# Interface mutations in a minibinder against a YdhG-like protein

The target is a YdhG-like domain-containing protein from the Terrabacteria group.

Target sequence, possibly a single domain: MNEIDQYILQYPLELQHKLQEIRNIIKEAAPEATEKISWRMPTFYLNGNLVHFALHKAHIGFYPGAEGVEQFKHKLGDYKYSKGAIQFPLSKPLPKELITEIVKFRVVENNNK

Starting binder sequence: SREAELMRFLPELAALSQDELEAVAEAGDPEIYSKVSELIEVLIHKVGLTDEEWAAGARIFDVFNRAENELERQ

This is the structural model for those sequences.
């Protein structure tokens, strides 16, 4: 059982499903990335930390880094964001296509280091 | 309490300019990294987190995470 499995298992089943959903979206977008815990958060790693996510009280925090947020801020609509972080409310479906685009952008960035 | 100590650390880091914050992170001090990691966890789980607190935490995390990646590459 890997560290991200252990992180997810600490939550009620409904929240586990949502955390597993964002994990799977990231996995599909970055199939060569490895999984770990970094900064006490689920982390995908590909030539450095790629993206992180964590469960907050009412949202999932998605941490693609400052460039990942800046590049896509015109597509964020009503989502709250700041430097390096985006909030996905638990009350709404996850934006799969948007997350996929951001992760693929970050893959290109990390591979061009 | 530890949480109260960490919440006092937040405005100390948030008051730093970008260059100052980057310099702190680039120094690589393990005790500071551990304390920042604890602060981030407290912020993630805090009930009633204000938008200002969240944004400060996000900025601090971005700087330290980026610096860690650069230190790893050296």
């Amino acid at each position: 059982m890997n560290e991200i499995d252990q992180y997810i298992l600490q939550y009620p089943l409904e929240l586990q499903h949502k955390l597993q959903e964002i994990r799977n979206i990231i996995k599909e977008a970055a199939p060569e990335a490895t999984e770990k815990i970094s900064w006490r958060m689920p982390t995908f790693y590909l030539n450095g930390n790629l993206v992180h996510f964590a469960l907050h009280k009412a949202h999932i925090g998605f941490y693609p880094g400052a460039e990942g947020v800046e590049q896509f801020k015109h597509k964020l609509g009503d989502y709250k964001y700041s430097k390096g972080a985006i909030q996905f409310p638990l009350s709404k479906p996850l934006p799969k296509e948007l997350i996929t685009e951001i992760v693929k952008f970050r893959v290109v960035e990390n591979n061009n280091k | 309490s530890r949480e109260a100590e960490l919440m006092r650390f937040l405005p100390e880091l948030a008051a730093l300019s970008q260059d100052e914050l980057e310099a702190v992170a680039e120094a690589g001090d393990p005790e500071i990294y551990s304390k920042v990691s604890e602060l981030i966890e407290v912020l993630i789980h805090k009930v009633g987190l204000t938008d200002e607190e969240w944004a400060a935490g996000a900025r601090i995390f971005d700087v330290f995470n980026r610096a860690e990646n650069e230190l790893e590459r050296q």

All structures and outcomes are computed by a predictive model, and none is confirmed by experiment.

## Trp54Asp, Phe61Thr and Arg73Tyr

In the starting design, the initial reference, binder Trp54 lies against target Lys80, Tyr81, Ser82, Ala85 and Gln87. Phe61 meets target Trp39, Met41, His52 and Tyr63, and Arg73 touches target Lys113. The candidate is a far poorer predicted binder. Asp54 hydrogen-bonds to target Gln87, Thr61 only grazes Met41, and Tyr73 finds no lasting partner. Losing two large aromatic surfaces is the likely cost.

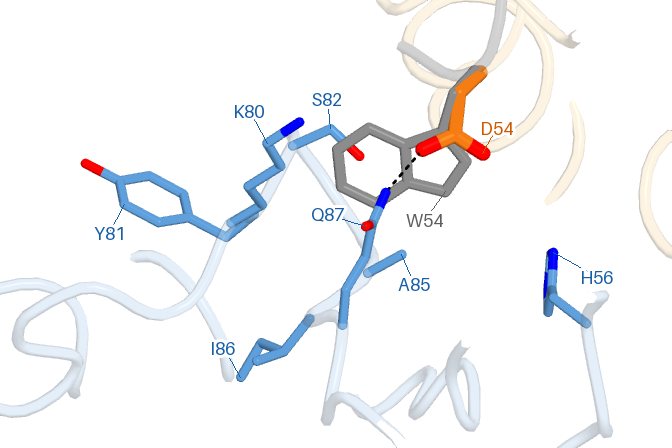
Trp54Asp, with the old side chain gray, the new one orange, and target residues including Lys80, Tyr81 and Gln87 blue. In every panel, a dashed line is a polar contact in that particular model; some don't hold up in repeat predictions, and the text doesn't count them.

## Phe64Trp and Glu72Ile

Binder Phe64 rests on target Trp39, while Glu72 only brushes target Tyr45. This pair scores far below the reference. Both new residues keep those partners, but binder Tyr33 and Val36 lose Trp39, and Glu41 loses its salt bridge to target Arg40. Although other contacts appear, the larger ring may disturb the fit around Trp39.

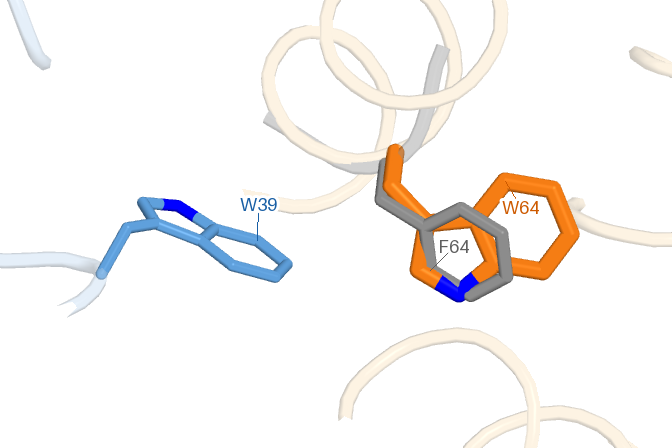
Phe64Trp beside target Trp39.

## Asp51Pro, Phe64Asn and Arg66Leu

Binder Asp51 and Arg66 form salt bridges with target Lys80 and Glu67, respectively, and Phe64 contacts target Trp39. Replacing all three is predicted to be strongly deleterious. The binder cannot be placed reliably, plausibly because two charge pairs and an aromatic contact disappear together.

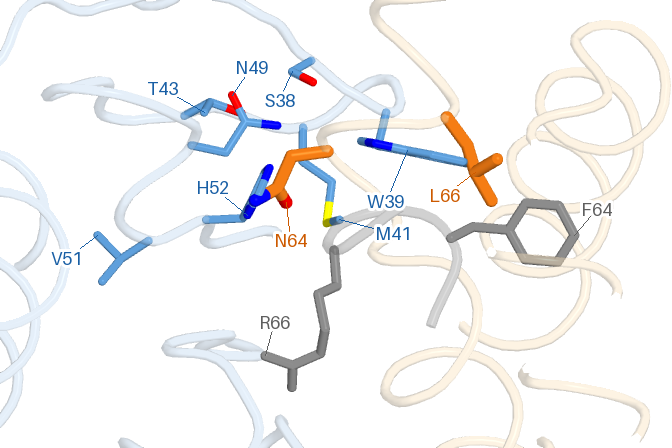
Arg66Leu and Phe64Asn overlaid on the reference pose, with target Trp39, Asn49 and His52.

## Arg66Met and Glu68Arg

Binder Arg66 pairs with target Glu67, and Glu68 hydrogen-bonds to target Trp39. The candidate is predicted to bind much worse. Its binding mode is uncertain, but methionine cannot form a salt bridge, and an arginine side chain cannot accept the indole's hydrogen bond. Either loss could contribute.

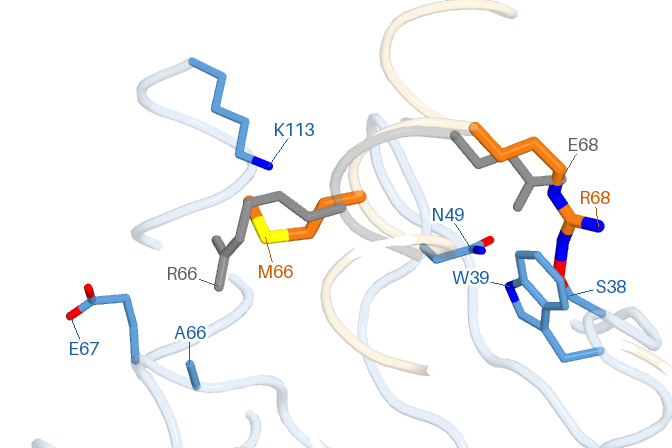
Glu68Arg and Arg66Met with target Trp39, Asn49 and Glu67.

## Ser37Glu and Ile44Leu

On binder helix 3, Ser37 touches target Trp39 and hydrogen-bonds to Arg40, while Ile44 sits against target Met41, Ala54 and His56. This candidate outperforms the starting design in silico and becomes the reference. Glu37 lies along both Trp39 and Arg40 and forms a salt bridge with the latter. Leu44 keeps the same neighbors without the backbone hydrogen bond to His56. A second acid on target Arg40, alongside binder Glu41, may explain the gain, although neither mutation is tested alone.

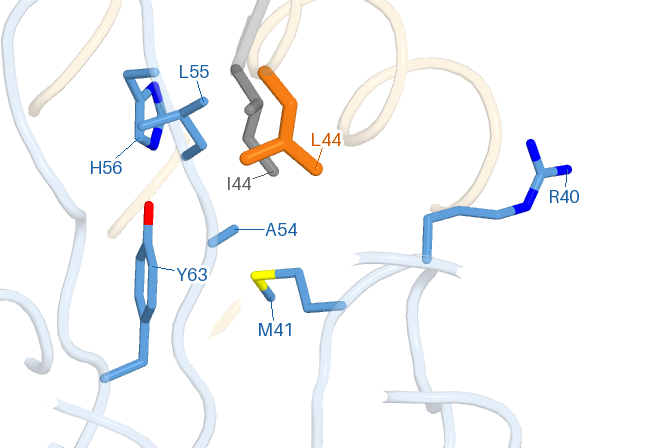
Ile44Leu among target Met41, Ala54 and His56.

## Phe61Leu, Phe64Trp and Glu72Leu

Binder Phe61 and Phe64 both contact target Trp39, and Glu72 sits at the edge of target Tyr45. The combination underperforms in silico by a wide margin. Leu72 now engages Tyr45 and Trp64 stays on Trp39, but Leu61 loses target Met41 and His52. An underfilled site at position 61 or excess bulk at 64 could be responsible.

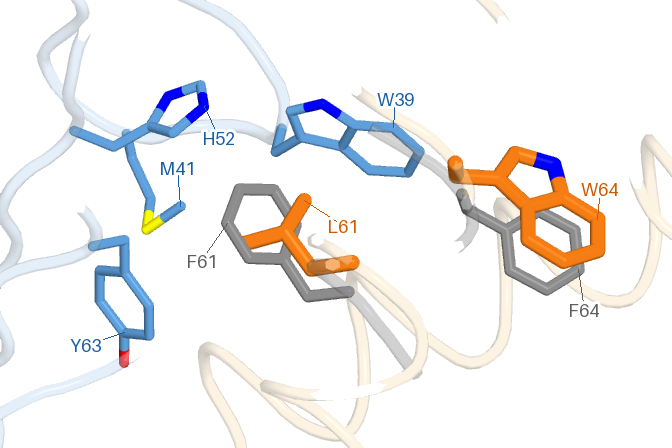
Phe61Leu and Phe64Trp with target Trp39, Met41, His52 and Tyr63.

## Leu44Asp and Asn65Gln

Binder Leu44 covers target Met41, Ala54 and His56, and Asn65 hydrogen-bonds to target Asn49. Predicted binding is far worse after these mutations. Asp44 retains only His56, while Gln65 trades the hydrogen bond for contact with target Trp39 and His52. A short, charged side chain probably suits the nonpolar patch at Met41 and Ala54 poorly.

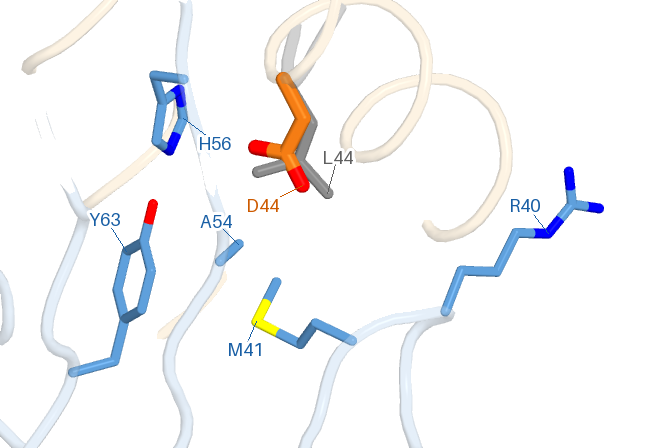
Leu44Asp near target Met41, Ala54 and His56.

## Leu44Ile and Asp62Tyr

Binder position 44 returns to isoleucine at the same patch, and tyrosine replaces Asp62, which hydrogen-bonds to the backbone of target Ala66. The pair is predicted to be neutral and is not carried forward. Ile44 keeps leucine's partners, suggesting that either residue fits. Tyr62 leans on target Ala66 and Lys83, perhaps offsetting the lost hydrogen bond.

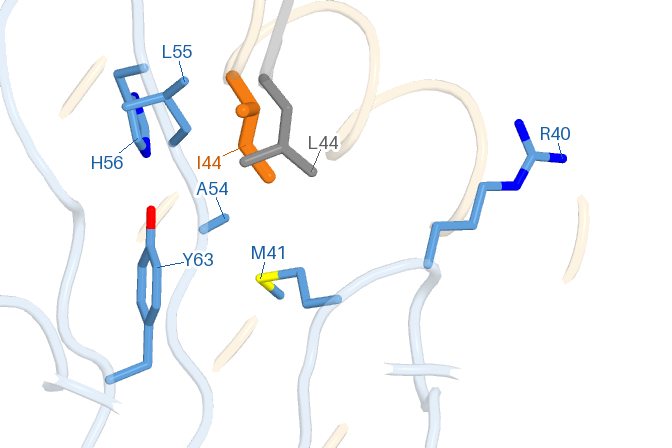
Leu44Ile with target Met41, Ala54 and His56.

## Leu44Asp, Arg66Lys and Arg73Gln

Binder Leu44 occupies the nonpolar patch, Arg66 pairs with target Glu67, and Arg73 reaches target Lys113 and the Asn47 backbone. The candidate scores far below the reference. Lys66 preserves the salt bridge, Gln73 makes only glancing contact, and Asp44 again loses target Met41 and Ala54. That repeated loss points to aspartate as a likely cause.

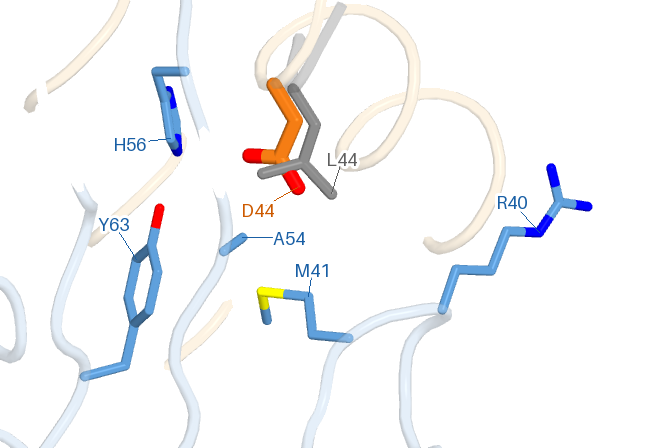
Leu44Asp beside target Arg40, Met41, Ala54 and His56.

## Val36Phe, Trp54Ser and Asn69Leu

Binder Val36 touches target Trp39, Trp54 covers the surface around target Ala85, and Asn69 hydrogen-bonds to the backbone of target Asn49. The result is a much poorer predicted binder, with no dependable placement on the target. Serine probably leaves the surface beneath Trp54 uncovered, though the other mutations may also matter.

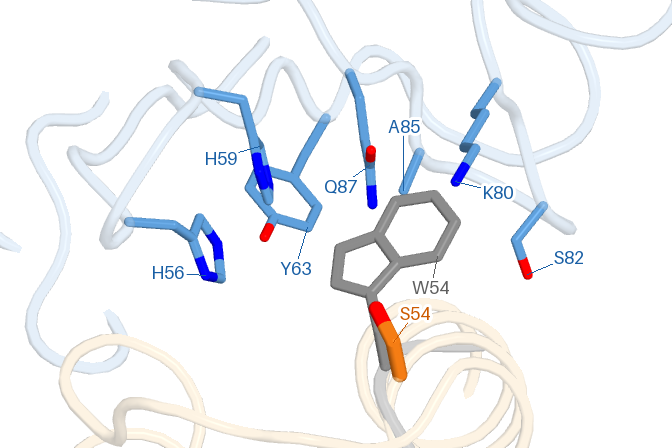
Trp54Ser overlaid on the reference pose, with target Lys80, Ser82, Ala85 and Gln87.

## Arg59Asn and Phe61His

Binder Arg59 scarcely reaches target Lys83, whereas Phe61 nestles among target Trp39, Met41, His52 and Tyr63. Together the mutations are predicted to be strongly deleterious. The modelled complex is too uncertain for its contacts to explain why.

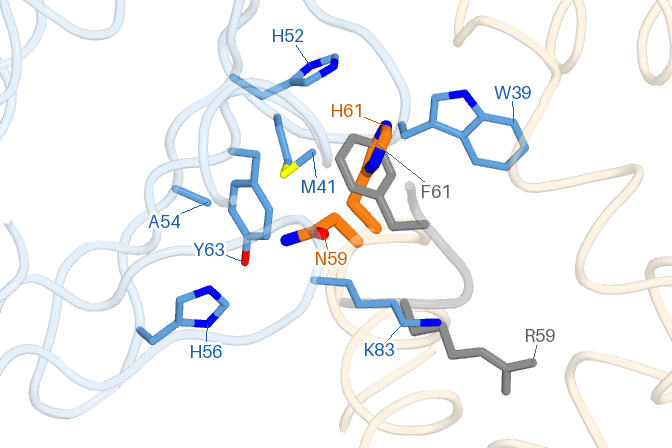
Phe61His and Arg59Asn with target Trp39, His52, Tyr63 and Lys83.

## Glu37Trp and Asp62Trp

Binder Glu37 pairs with target Arg40, and Asp62 bonds to the backbone of target Ala66. With tryptophan at both positions, the candidate is predicted to bind far worse. No reliable arrangement emerges, possibly because bulky rings displace two polar interactions at once.

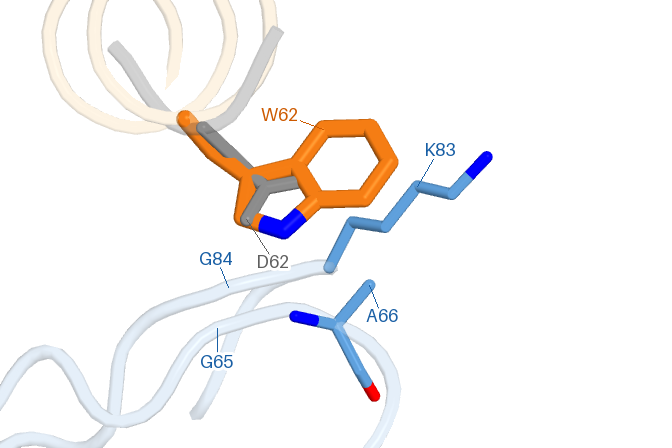
Asp62Trp near target Gly65, Ala66 and Lys83.

## Trp54Met and Asn65Met

Binder Trp54 spans target Tyr81, Ser82, Ala85 and Gln87, and Asn65 hydrogen-bonds to target Asn49. This candidate falls far below the reference in silico. Met54 touches only target His56, and Met65 meets Asn49 and His52 without the hydrogen bond. A flexible chain seems a poor substitute for a flat ring at position 54.

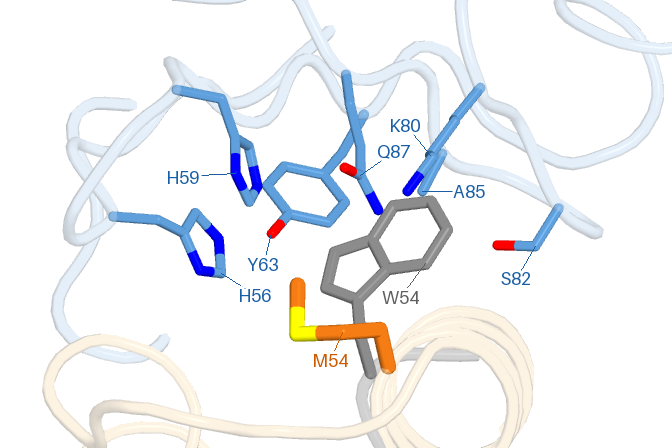
Trp54Met with target His56, Ser82, Ala85 and Gln87.

## Trp54Phe and Phe61His

Smaller rings replace binder Trp54, beside target Ala85 and Gln87, and Phe61, beside target Trp39 and His52. The pair is predicted to be beneficial and gives the new reference. Phe54 contacts target His56, Tyr63, Ala85 and Gln87, while His61 keeps all of phenylalanine's partners. Binder Asn65 regains a hydrogen bond to target Trp39.

Keeping both residues aromatic probably preserves the packing while letting their neighbors settle. Because Phe61His fares poorly alongside Arg59Asn in the Trp54 background, its effect may depend on the surrounding residues.

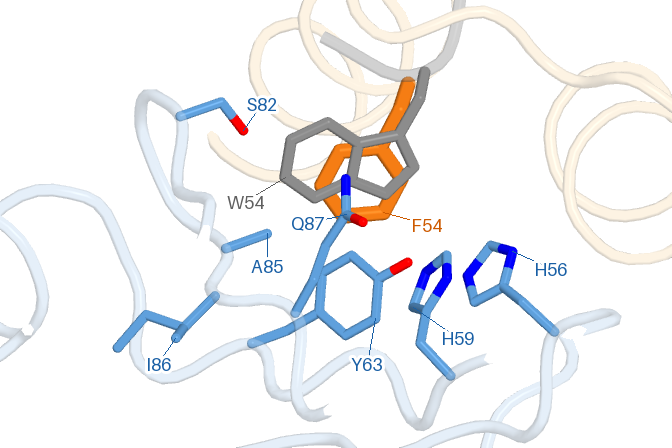
Trp54Phe among target His56, Tyr63, Ala85 and Gln87.

## Val47Pro, Gly57Phe and Arg59Asn

Neither Val47, in a binder loop, nor Gly57, on helix 4, has a steady target contact, and Arg59 only skims target Lys83. The candidate is a better predicted binder, and all three mutations enter the reference. Phe57 lies against target His56 and Tyr63, and Asn59 hydrogen-bonds to Lys83. Binder Phe54 leaves His56 and gains target Lys80, Tyr81 and Ser82.

The added ring plausibly fills space that glycine leaves empty. Pro47 still has no steady partner but might stiffen the loop, and the individual contributions remain unresolved.

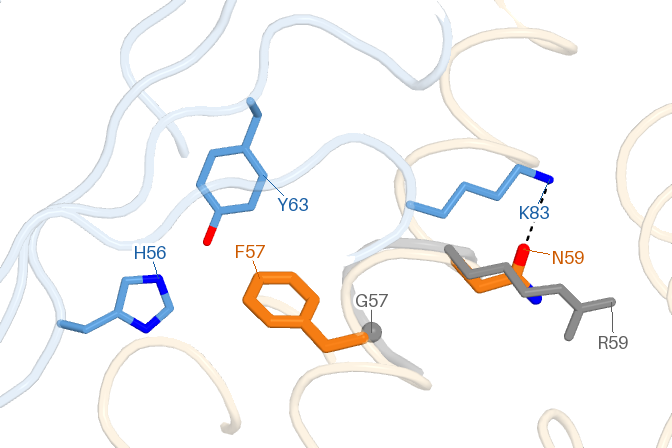
Gly57Phe and Arg59Asn with target His56, Tyr63 and Lys83.

## Asn65Leu and Asn69Asp

Binder Asn65 hydrogen-bonds to target Trp39 and Asn49, and Asn69 to the Asn49 backbone. The pair scores below the reference. Asp69 keeps the backbone bond and adds another to Asn49, but Leu65 offers only packing against target Asn49 and His52. Losing the amide that links Trp39 and Asn49 likely outweighs the gains.

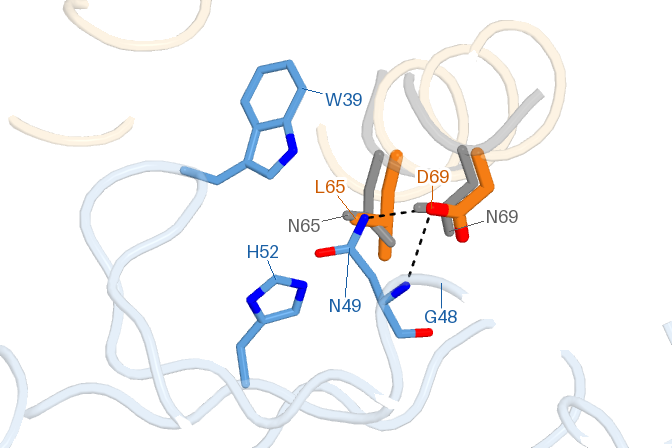
Asn65Leu and Asn69Asp with target Trp39, Gly48, Asn49 and His52.

## Ile40Val and Phe54Ile

Binder Ile40 rests on target Trp39, and Phe54 covers target Lys80, Tyr81, Ser82, Ala85 and Gln87. Shrinking both is predicted to be strongly deleterious. Each replacement makes only faint contact, and binder Asn59 loses its bond to target Lys83. Hydrophobic character without sufficient reach appears inadequate here.

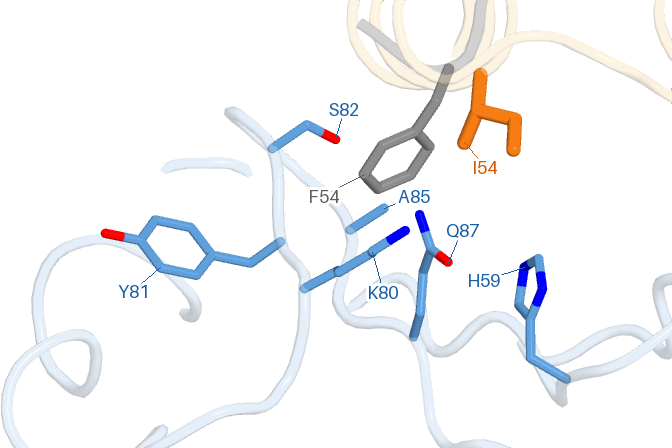
Phe54Ile near target Lys80, Tyr81, Ala85 and Gln87.

## Asp62Tyr and Phe64Val

Binder Asp62 now forms a salt bridge with target Lys83 as well as its bond to Ala66, and Phe64 remains on target Trp39. The candidate is predicted to bind far worse and cannot be positioned with confidence. Asp62Tyr is tolerated in an earlier candidate, so suspicion falls on Phe64Val, although removing the newer salt bridge may also count.

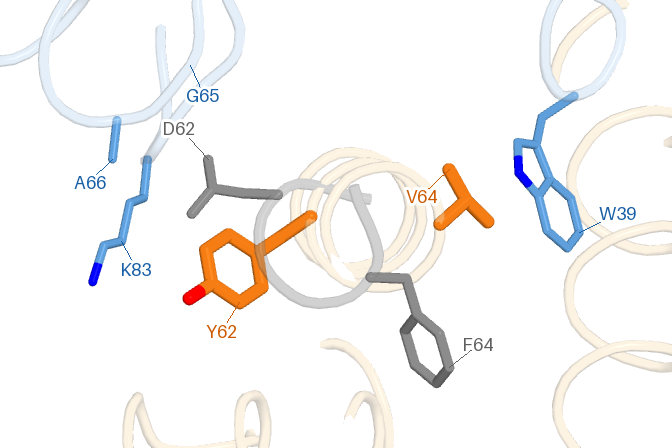
Asp62Tyr and Phe64Val with target Trp39, Ala66 and Lys83.

## The resulting design

The best design carries Ser37Glu, Ile44Leu, Val47Pro, Trp54Phe, Gly57Phe, Arg59Asn and Phe61His. It is a far better predicted binder than the starting design, and its interface is modelled with confidence.

Final binder sequence: SREAELMRFLPELAALSQDELEAVAEAGDPEIYSKVEELIEVLLHKPGLTDEEFAAFANIHDVFNRAENELERQ

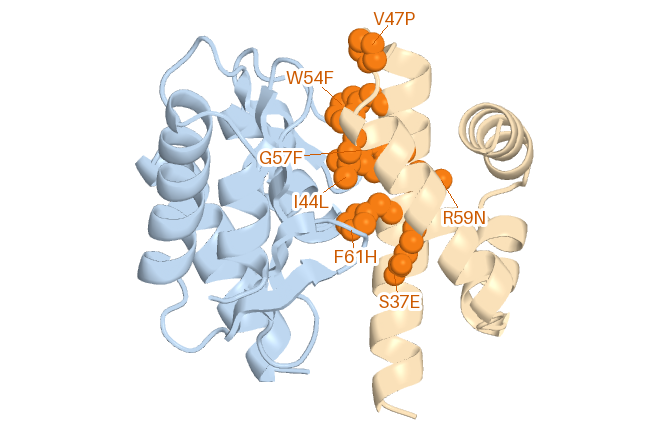
The final complex, with the target pale blue, the binder pale orange and the mutated side chains as orange spheres.

## What the predictions favor

Because every candidate combines mutations, preferences at single positions are inferred. The predictions favor a binder whose helices 3 and 4 surround target Trp39, using Tyr33, Val36, Ile40, His61 and Phe64 for packing and Asn65 and Glu68 for hydrogen bonds. They also favor acids at binder positions 37 and 41 facing target Arg40, and leucine or isoleucine at 44 against target Met41.

On helix 4, the preferred rings are phenylalanine at 54 near target Ala85, phenylalanine at 57 against target His56 and Tyr63, and histidine at 61 when Phe54 accompanies it. Around them, binder Asp51, Asp62 and Arg66 complement target Lys80, Lys83 and Glu67, respectively.

The changes to avoid are those that recur in poorer predicted binders: nonaromatic residues at 54 or 61, aspartate at 44, and replacements of Phe64 or Asn65.